# Side-chain swaps in a nanobody against a nematode DUF38 protein

The surface covered by this nanobody was mostly a run of β-strands and adjoining loops on a DUF38 domain-containing protein from Caenorhabditis remanei. It offered aromatic and aliphatic side chains interspersed with charged ones. All structures and changes in binding described here were computed, and none was measured.

Target sequence: MRLFGLNSLLPDLNHQIHVKKLFVHAESPESLQKNLLSILPCLKPKELGNIGVFVEDLDDREPEEALKTVRKIANLEQWKQAEELTTQDCFDDFPSEFLMHFKRFVILASGLREDFLINLRDFFSTSTNFESCTIDSYDLADCTEHLESFCEEVESGDPSIFLFHFKISDNSRKFFEFKIDYNEYVMVIEKKNF

Starting nanobody: DVQLVESGGGLVQAGGSLRVSCAASGRTDDIKTTGWFRQAPGKEREFVAAIMLDFGYPYYADSVKGRFTISRDSAKNTVYLQMNSLKPEDTAVYYCAAADRLFKEGYYPENRFDYWGQGTQVTVSS

Predicted complex (target, then binder):
């Protein structure tokens, strides 16, 4: 297990310390829960704002059982009060109740499939806390075609930037803006008002 | 504007150790990742190691894992590469690079690093 934070891992780590950013790299969902259950209670409540979670690529043979093990973390105050999550392609593998409180997401991806983007749209549509998601992907191929299937394209004024809007249903006057920047290899999803 | 300056290169015998440093100056607040690349004569530049500054999380190429350690000193805006158990094949110009972004583990394409140093020569003799 590797534990890294902005307030750094120190040789004199004591009970309940001030940590604003925490990164956890785990080989499995079980290892992730074990690590988070051991570390989070040692942190002072209400100070952890950013959490990075990398779980190595999982064998999909038993996703439901593996994902149930992380639900104990959802009840920890240190977890619930964090606002930003950084993670990788495995975002879809986590239960929604594990993630619903985060306002901002950073997803580090190898490519973006249409079904992944649809799953993000659906998750963000149900989250009252969601503000933005940044997806850094080394491959943005086909992303405009994927978004065209469920979004309206809007002119950006820049040939390397593509904008798409998805109206969040009913009377809310809210929409998601998907911005694809082919110069920076990044997609940004923001919740906006008309 | 960000400037990166490497130091600490030199000549060392095989099995020896060397530490190179990368000092960042200018508008460094947006830098999220600092790393090292190297280029041996006649070869393409290759990734060596990187560290996510906000998290202090390091990544290593397989060829250096267990021998090299990347670390940071936030107070000095400096990133270090400690190179142990050096081999003649580690001979290269070592470049510091930095980016205003994070990277997925295992994928550090050089065209996504925004800032580059001039390089420092490391030579490992047998």
């Amino acid at each position: 297990m590797r534990l890294f934070g902005l307030n750094s891992l120190l040789p004199d780590l004591n009970h309940q310390i001030h940590v604003k950013k925490l990164f956890v790299h785990a080989e499995s969902p079980e290892s992730l829960q074990k690590n988070l259950l051991s570390i989070l209670p040692c942190l002072k409540p209400k100070e952890l704002g950013n959490i990075g979670v990398f779980v190595e690529d999982l064998d999909d043979r038993e996703p439901e059982e593996a994902l149930k093990t992380v639900r104990k973390i959802a009840n920890l105050e240190q977890w619930k009060q964090a606002e930003e999550l950084t993670t990788q392609d495995c975002f879809d593998d986590f239960p929604s109740e594990f993630l619903m409180h985060f306002k901002r997401f950073v997803i580090l991806a190898s490519g973006l499939r249409e079904d992944f983007l649809i799953n993000l749209r659906d998750f963000f549509s149900t989250s009252t806390n969601f503000e933005s998601c940044t997806i850094d992907s080394y491959d943005l191929a086909d992303c405009t075609e994927h978004l065209e299937s469920f979004c309206e394209e809007v002119e950006s004024g820049d040939p390397s930037i593509f904008l798409f809007h998805f109206k969040i249903s009913d009377n809310s006057r809210k929409f998601f803006e998907f911005k694809i920047d082919y110069n920076e290899y990044v997609m940004v999803i923001e919740k906006k008002n008309f | 504007d960000v400037q990166l300056v490497e130091s600490g290169g030199g000549l060392v015998q095989a099995g020896g150790s060397l530490r190179v440093s990368c000092a960042a100056s200018g508008r460094t607040d947006d830098i999220k990742t600092t790393g090292w690349f190297r280029q041996a004569p006649g070869k393409e530049r290759e990734f060596v190691a990187a560290i996510m500054l906000d998290f202090g999380y390091p990544y290593y190429a397989d060829s250096v894992k267990g021998r090299f350690t990347i670390s940071r000193d936030s107070a000095k805006n400096t990133v270090y590469l400690q190179m142990n158990s050096l081999k003649p094949e580690d001979t290269a110009v070592y470049y510091c690079a930095a980016a205003d972004r994070l990277f997925k583990e295992g994928y550090y394409p050089e065209n996504r690093f925004d800032y580059w140093g001039q390089g420092t020569q490391v030579t490992v003799s047998s």

Numbering runs sequentially along each chain and follows no antibody scheme. In the starting model, the binder's CDR2 laid F55 and Y57 around target F23, while D54 paired with target K21. In CDR3, L102 rested on target L108, and R101 and R112 formed salt bridges to target D136. Each variant was built on the current lead, initially this design. Every swap refers to the binder.

## D54->Y, Y57->I and Y107->L

With D54->Y, Y57->I and Y107->L, predicted binding weakened greatly, and the starting design stayed. The variant could not be placed reliably on the target. It had given up the acid facing target K21, a tyrosine hydrogen-bonded to target H25 and another against target Y138. Any of these losses could have mattered.

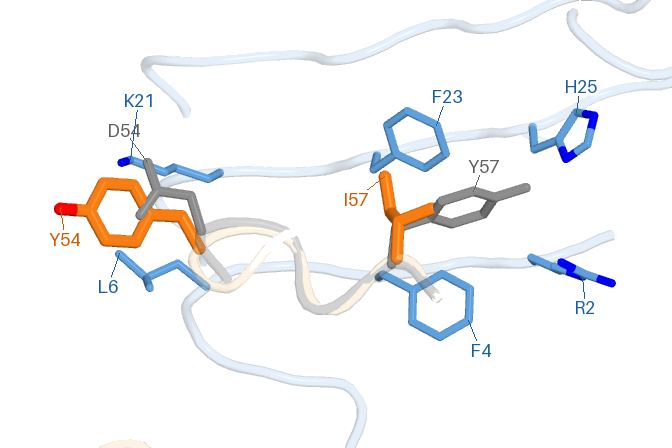
D54->Y and Y57->I laid onto the earlier pose near target K21, F23 and H25, with old side chains gray, new ones orange and target residues blue. Here and below, any dashes link polar atoms that lie close in one sampled model; some don't hold up in repeat predictions, and the text doesn't count them.

## G56->L and D114->K

The modelled interface with G56->L and D114->K was likely better, and this variant became the current lead. Neither new side chain made a lasting contact. However, CDR3's D114 had sat near target E184, so replacing it plausibly relieved repulsion between acids. Binder K104 also gained a hydrogen bond to target S110.

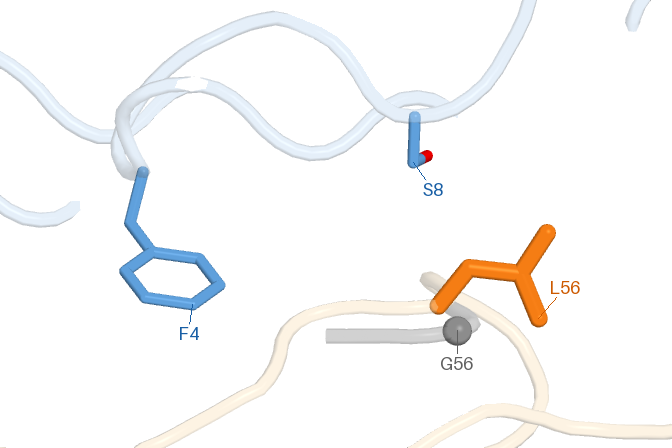
G56->L, shown with target F4 and S8.

## L56->G, L102->V and K104->A

For binding to the target, L56->G, L102->V and K104->A were predicted to be detrimental, and they were dropped. Valine still reached target L108. Alanine could not replace the lysine's salt bridge to target D89 or its hydrogen bond to target S110, and binder R112 slipped off target Y138. Those losses seemed likelier causes than the missing leucine at 56, which had held no stable contact.

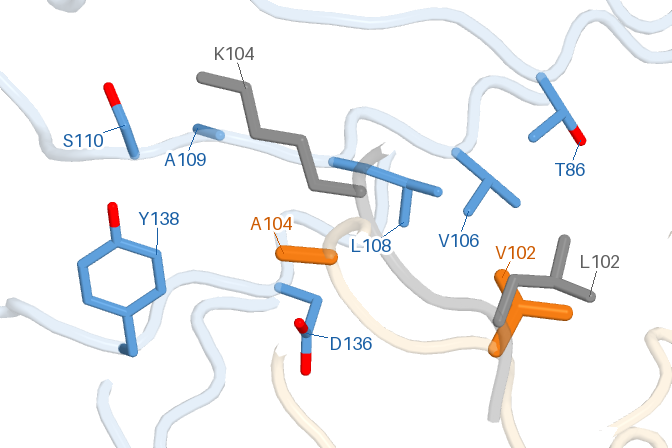
K104->A and L102->V, shown with target L108, S110 and D136.

## L102->I and R112->K

Following L102->I and R112->K, the binder was expected to bind far less tightly than the current lead. Isoleucine added contact with target T86, and lysine kept the salt bridge to target D136 but no longer lay against target Y138. Arginine's flat guanidinium group can stack on aromatic rings, so charge alone may have been insufficient here.

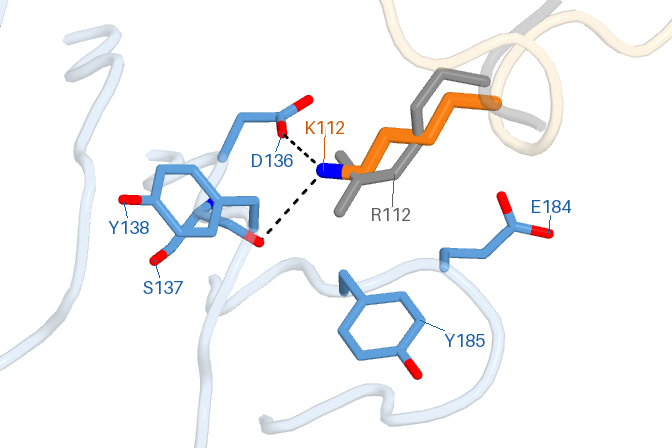
R112->K, shown with target D136, Y138 and Y185.

## D100->E, P109->N and F113->Y

The variant carrying D100->E, P109->N and F113->Y, modelled with the target, seemed a stronger binder and became the current lead. Of these CDR3 positions, only 109 held a contact: proline had leaned on target Y138, and asparagine added a hydrogen bond to it. The pose also shifted, moving binder F55 away from target K21 and L22 and onto V24, so the gain could not be assigned to one swap.

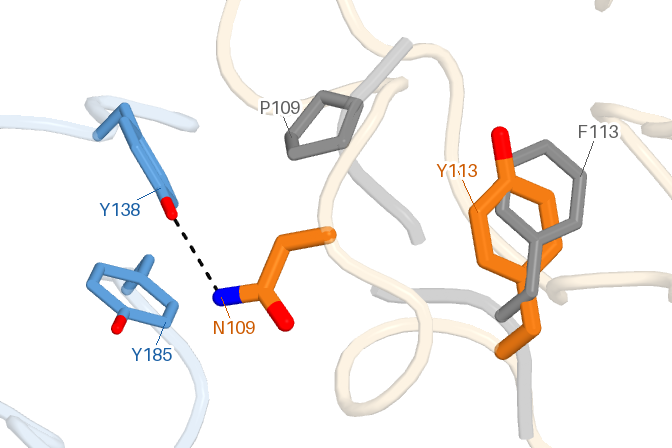
P109->N and F113->Y, shown with target Y138 and Y185.

## Y108->F and R112->S

Y108->F and R112->S were likely very detrimental to predicted binding, and neither was kept. Serine was too short and uncharged to reproduce the arginine's salt bridge to target D136 or its packing against target Y138 and Y185. Phenylalanine at 108 only grazed Y138, where the tyrosine had rested firmly.

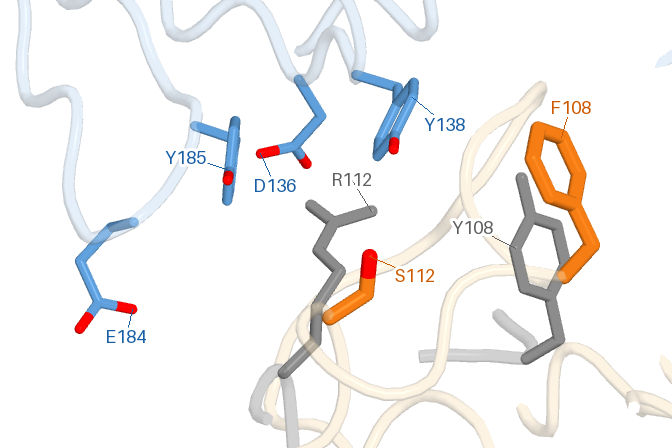
R112->S and Y108->F, shown with target D136, Y138 and Y185.

## L56->G, L102->Y and N109->L

Predicted binding weakened with L56->G, L102->Y and N109->L, leaving the current lead in place. Tyrosine extended the leucine's contact from target L108 to F23 and T86. Meanwhile, leucine at 109 could not hydrogen-bond to target Y138, and binder R112 lost its salt bridge to target D136. These polar losses may have outweighed the wider packing.

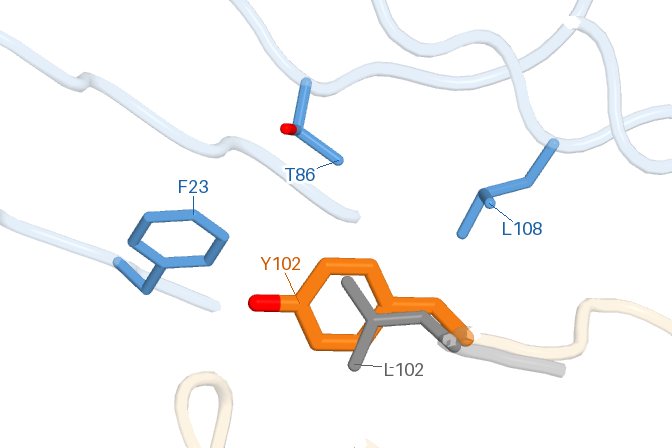
L102->Y, shown with target F23, T86 and L108.

## D54->Q, F55->I and Y57->H

The interface computed for D54->Q, F55->I and Y57->H was far worse than that of the current lead, with no dependable pose. Binder F55 had spread across target F23, V24, G52, V53, F54 and T86, an area that branched isoleucine would probably cover poorly. The charge facing target K21 also went, and the ring against target H25 shrank.

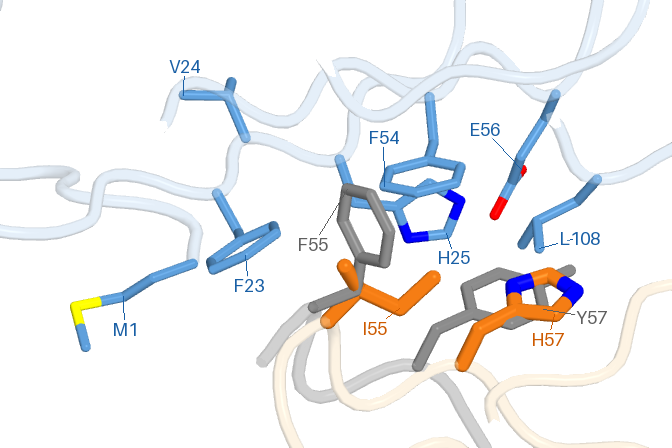
F55->I and Y57->H, shown with target F23, H25, F54 and E56.

## L102->F and F103->I

For target binding, L102->F and F103->I were predicted to be beneficial, and both entered the current lead. Phenylalanine at 102 spanned target F23, T86 and L108, where leucine had reached only L108. Position 103 hardly touched the target before or after. Better filling of this largely nonpolar patch was a plausible cause, although tyrosine had made the same contacts in a losing variant. Its hydroxyl or its companion swaps might explain the difference.

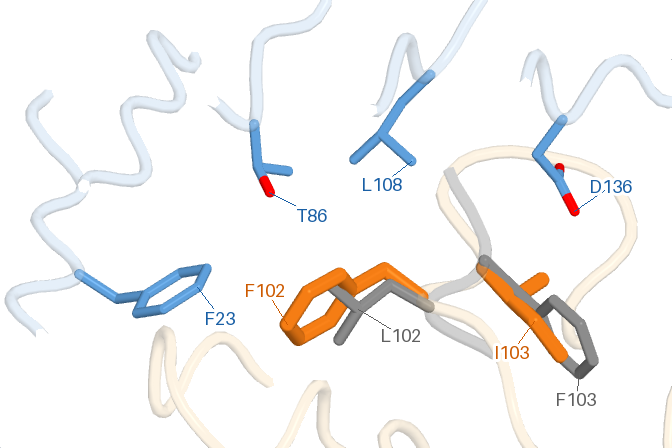
L102->F and F103->I, shown with target F23, T86, L108 and D136.

## F102->L and E105->N

After F102->L and E105->N, the binder was expected to hold the target less tightly, and the pair was dropped. Leucine gave up target F23 and T86, while asparagine traded the glutamate's hydrogen bond to target S110 for one to the backbone of target A109. This supported phenylalanine at 102 without isolating its effect.

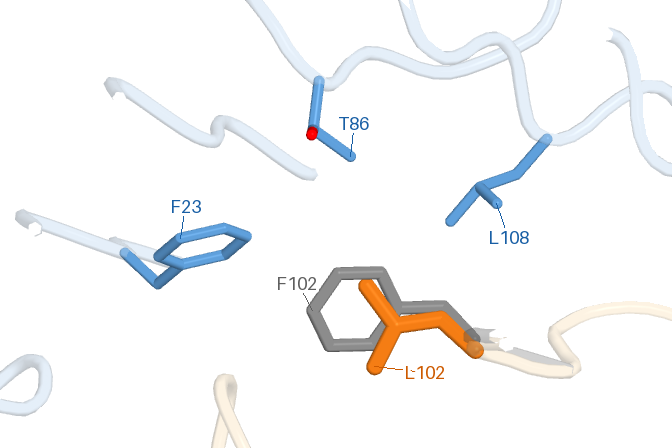
F102->L, shown with target F23, T86 and L108.

## Y57->S and R112->N

Modelled in the complex, the variant with Y57->S and R112->N appeared a much weaker binder than the current lead. Serine hydrogen-bonded to target H25 but lacked the ring that had covered H25, F54 and E56 on the target. Asparagine only brushed target Y138 and Y185, and target D136 lost its salt bridges to both 112 and R101 of the binder.

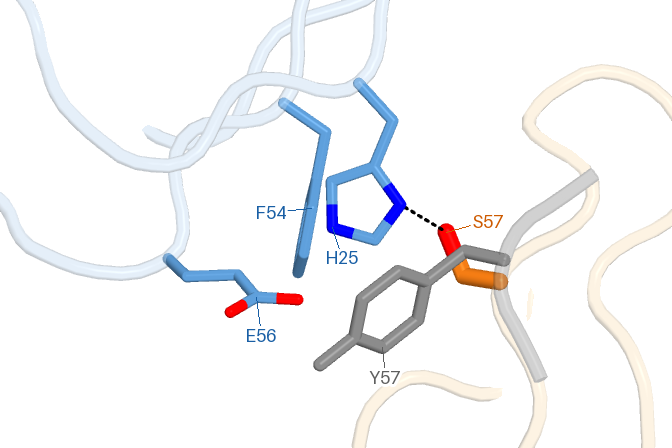
Y57->S, shown with target H25, F54 and E56.

## F55->L and F102->N

Relative to the current lead, F55->L and F102->N were likely very harmful to modelled binding. No credible pose emerged. Both phenylalanines had pressed on target F23 and T86, so removing them together presumably stripped much of the interface's hydrophobic center.

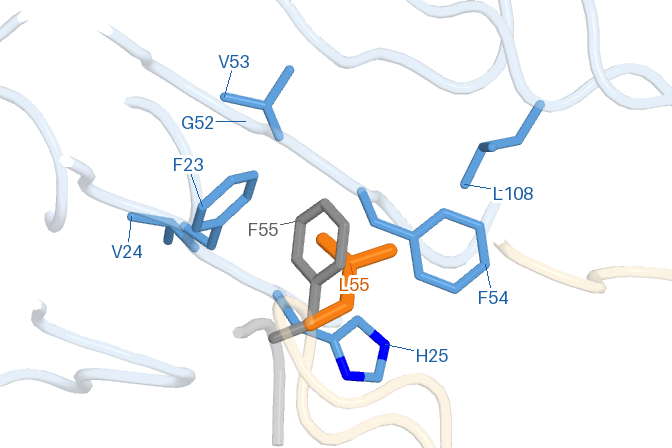
F55->L, shown with target F23, V24, F54 and L108.

## N111->P and R112->K

With N111->P and R112->K, predicted binding fell far below that of the current lead. Lysine again kept the salt bridge to target D136 and lost the packing on target Y138. Position 111 stayed marginal to the interface, though proline could have constrained the loop. The repeat strengthened the inference that arginine's shape mattered.

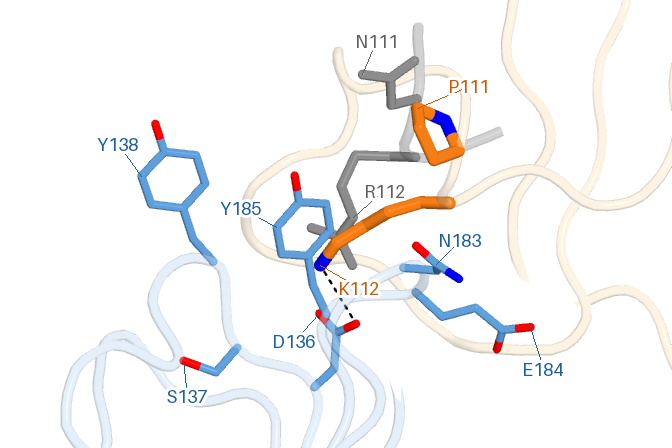
R112->K and N111->P, shown with target D136, Y138 and Y185.

## L53->Q, F55->L and Y108->N

The modelled interface for L53->Q, F55->L and Y108->N was likely much worse than that of the current lead. Leucine at 55 retained only target F23 and F54 from the phenylalanine's broad footprint and lost the backbone hydrogen bond to target H25. Binder D54 also parted from target K21. Since 53 and 108 had made only glancing contacts, the missing ring was the chief suspect.

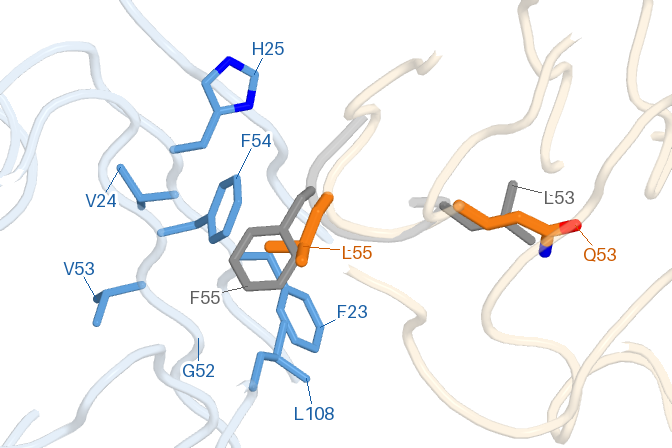
F55->L and L53->Q, shown with target F23, H25 and F54.

## L56->G, P58->A and N109->P

For binding, L56->G, P58->A and N109->P were predicted to be strongly detrimental and were discarded. L56 had by now settled against target F4, a contact glycine lost, and proline at 109 came away from target Y138. Binder D54 also lost its salt bridge to target R2. Position 58 had no lasting contact either way.

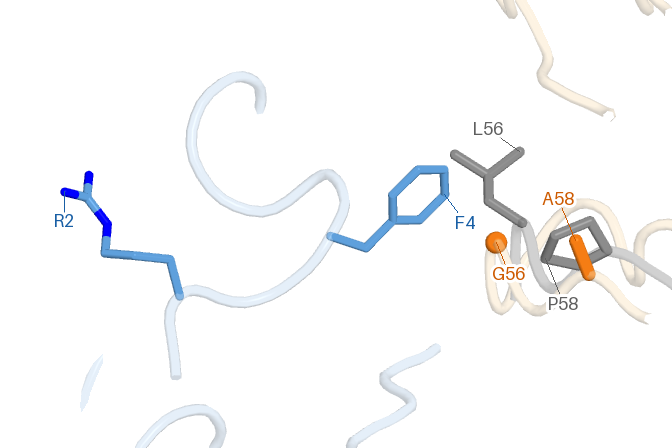
L56->G and P58->A, shown with target R2 and F4.

## D54->L, F55->N and Y59->S

Following D54->L, F55->N and Y59->S, the binder was expected to bind far more weakly than the current lead, and its placement was uncertain. D54 had bridged target R2 and K21, which leucine could not do, and asparagine offered a small polar group to the patch around target F23. Binder Y59 had only skimmed target F54.

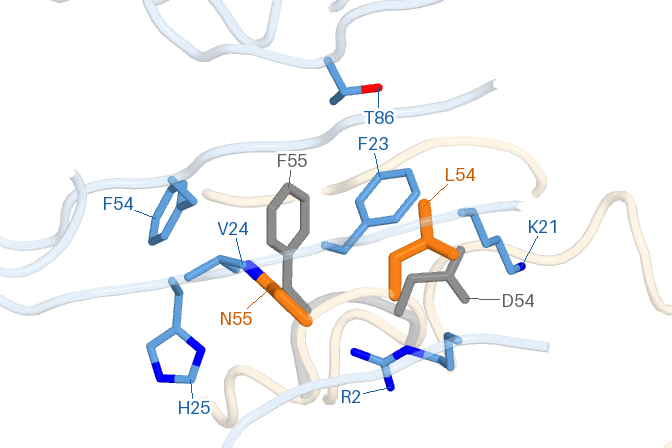
F55->N and D54->L laid onto the earlier pose, with target R2, K21, F23 and F54.

## D54->L, F55->I and N111->F

The variant with D54->L, F55->I and N111->F seemed a much weaker binder in the model, again without a trustworthy pose. Binder N111 had been peripheral, so the likelier cause was the joint loss of the acid facing target R2 and K21 and the ring on target F23. Keeping 55 hydrophobic did not rescue it.

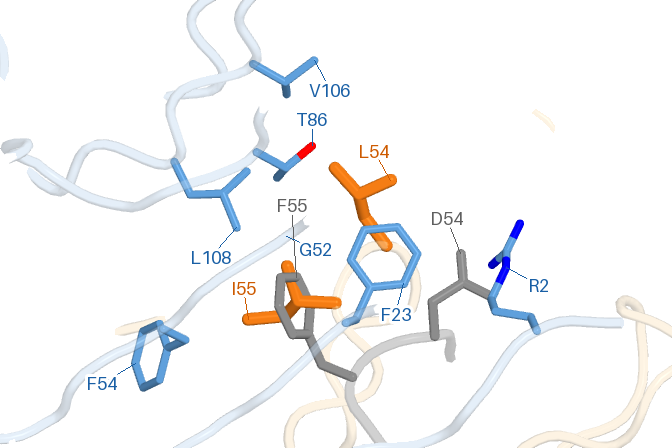
F55->I and D54->L, shown with target R2, F23, F54 and T86.

## The final design and what the target wants

The best design carried G56->L, D100->E, L102->F, F103->I, P109->N, F113->Y and D114->K. It was predicted to bind far better than the start, with a confidently modelled interface.

Final nanobody: DVQLVESGGGLVQAGGSLRVSCAASGRTDDIKTTGWFRQAPGKEREFVAAIMLDFLYPYYADSVKGRFTISRDSAKNTVYLQMNSLKPEDTAVYYCAAAERFIKEGYYNENRYKYWGQGTQVTVSS

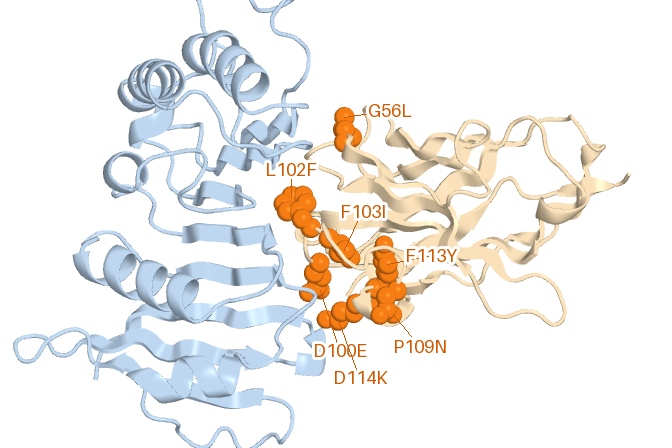
The final complex, with the target pale blue, the binder pale orange and side chains that differ from the start as orange spheres.

Swaps always came in groups, so each preference is an inference. The predictions favored phenylalanines at binder positions 55 and 102, covering the patch around target F23 and T86, with Y57 against target H25 and F54 and leucine at 56 beside target F4. Around that center, they favored an acid at 54 for target R2 and K21, and arginine at 112 to pair with target D136 while lying against Y138 and Y185. Binder N109 supplied a hydrogen bond to target Y138, and the long polar K104 and E105 reached target S110. Binder R101 also paired with target D136 but was never varied.

The predictions argued against smaller side chains at 55 and 57, removing the charge at 54 and replacing R112, even with lysine. More tentatively, they disfavored an acid at 114 beside target E184.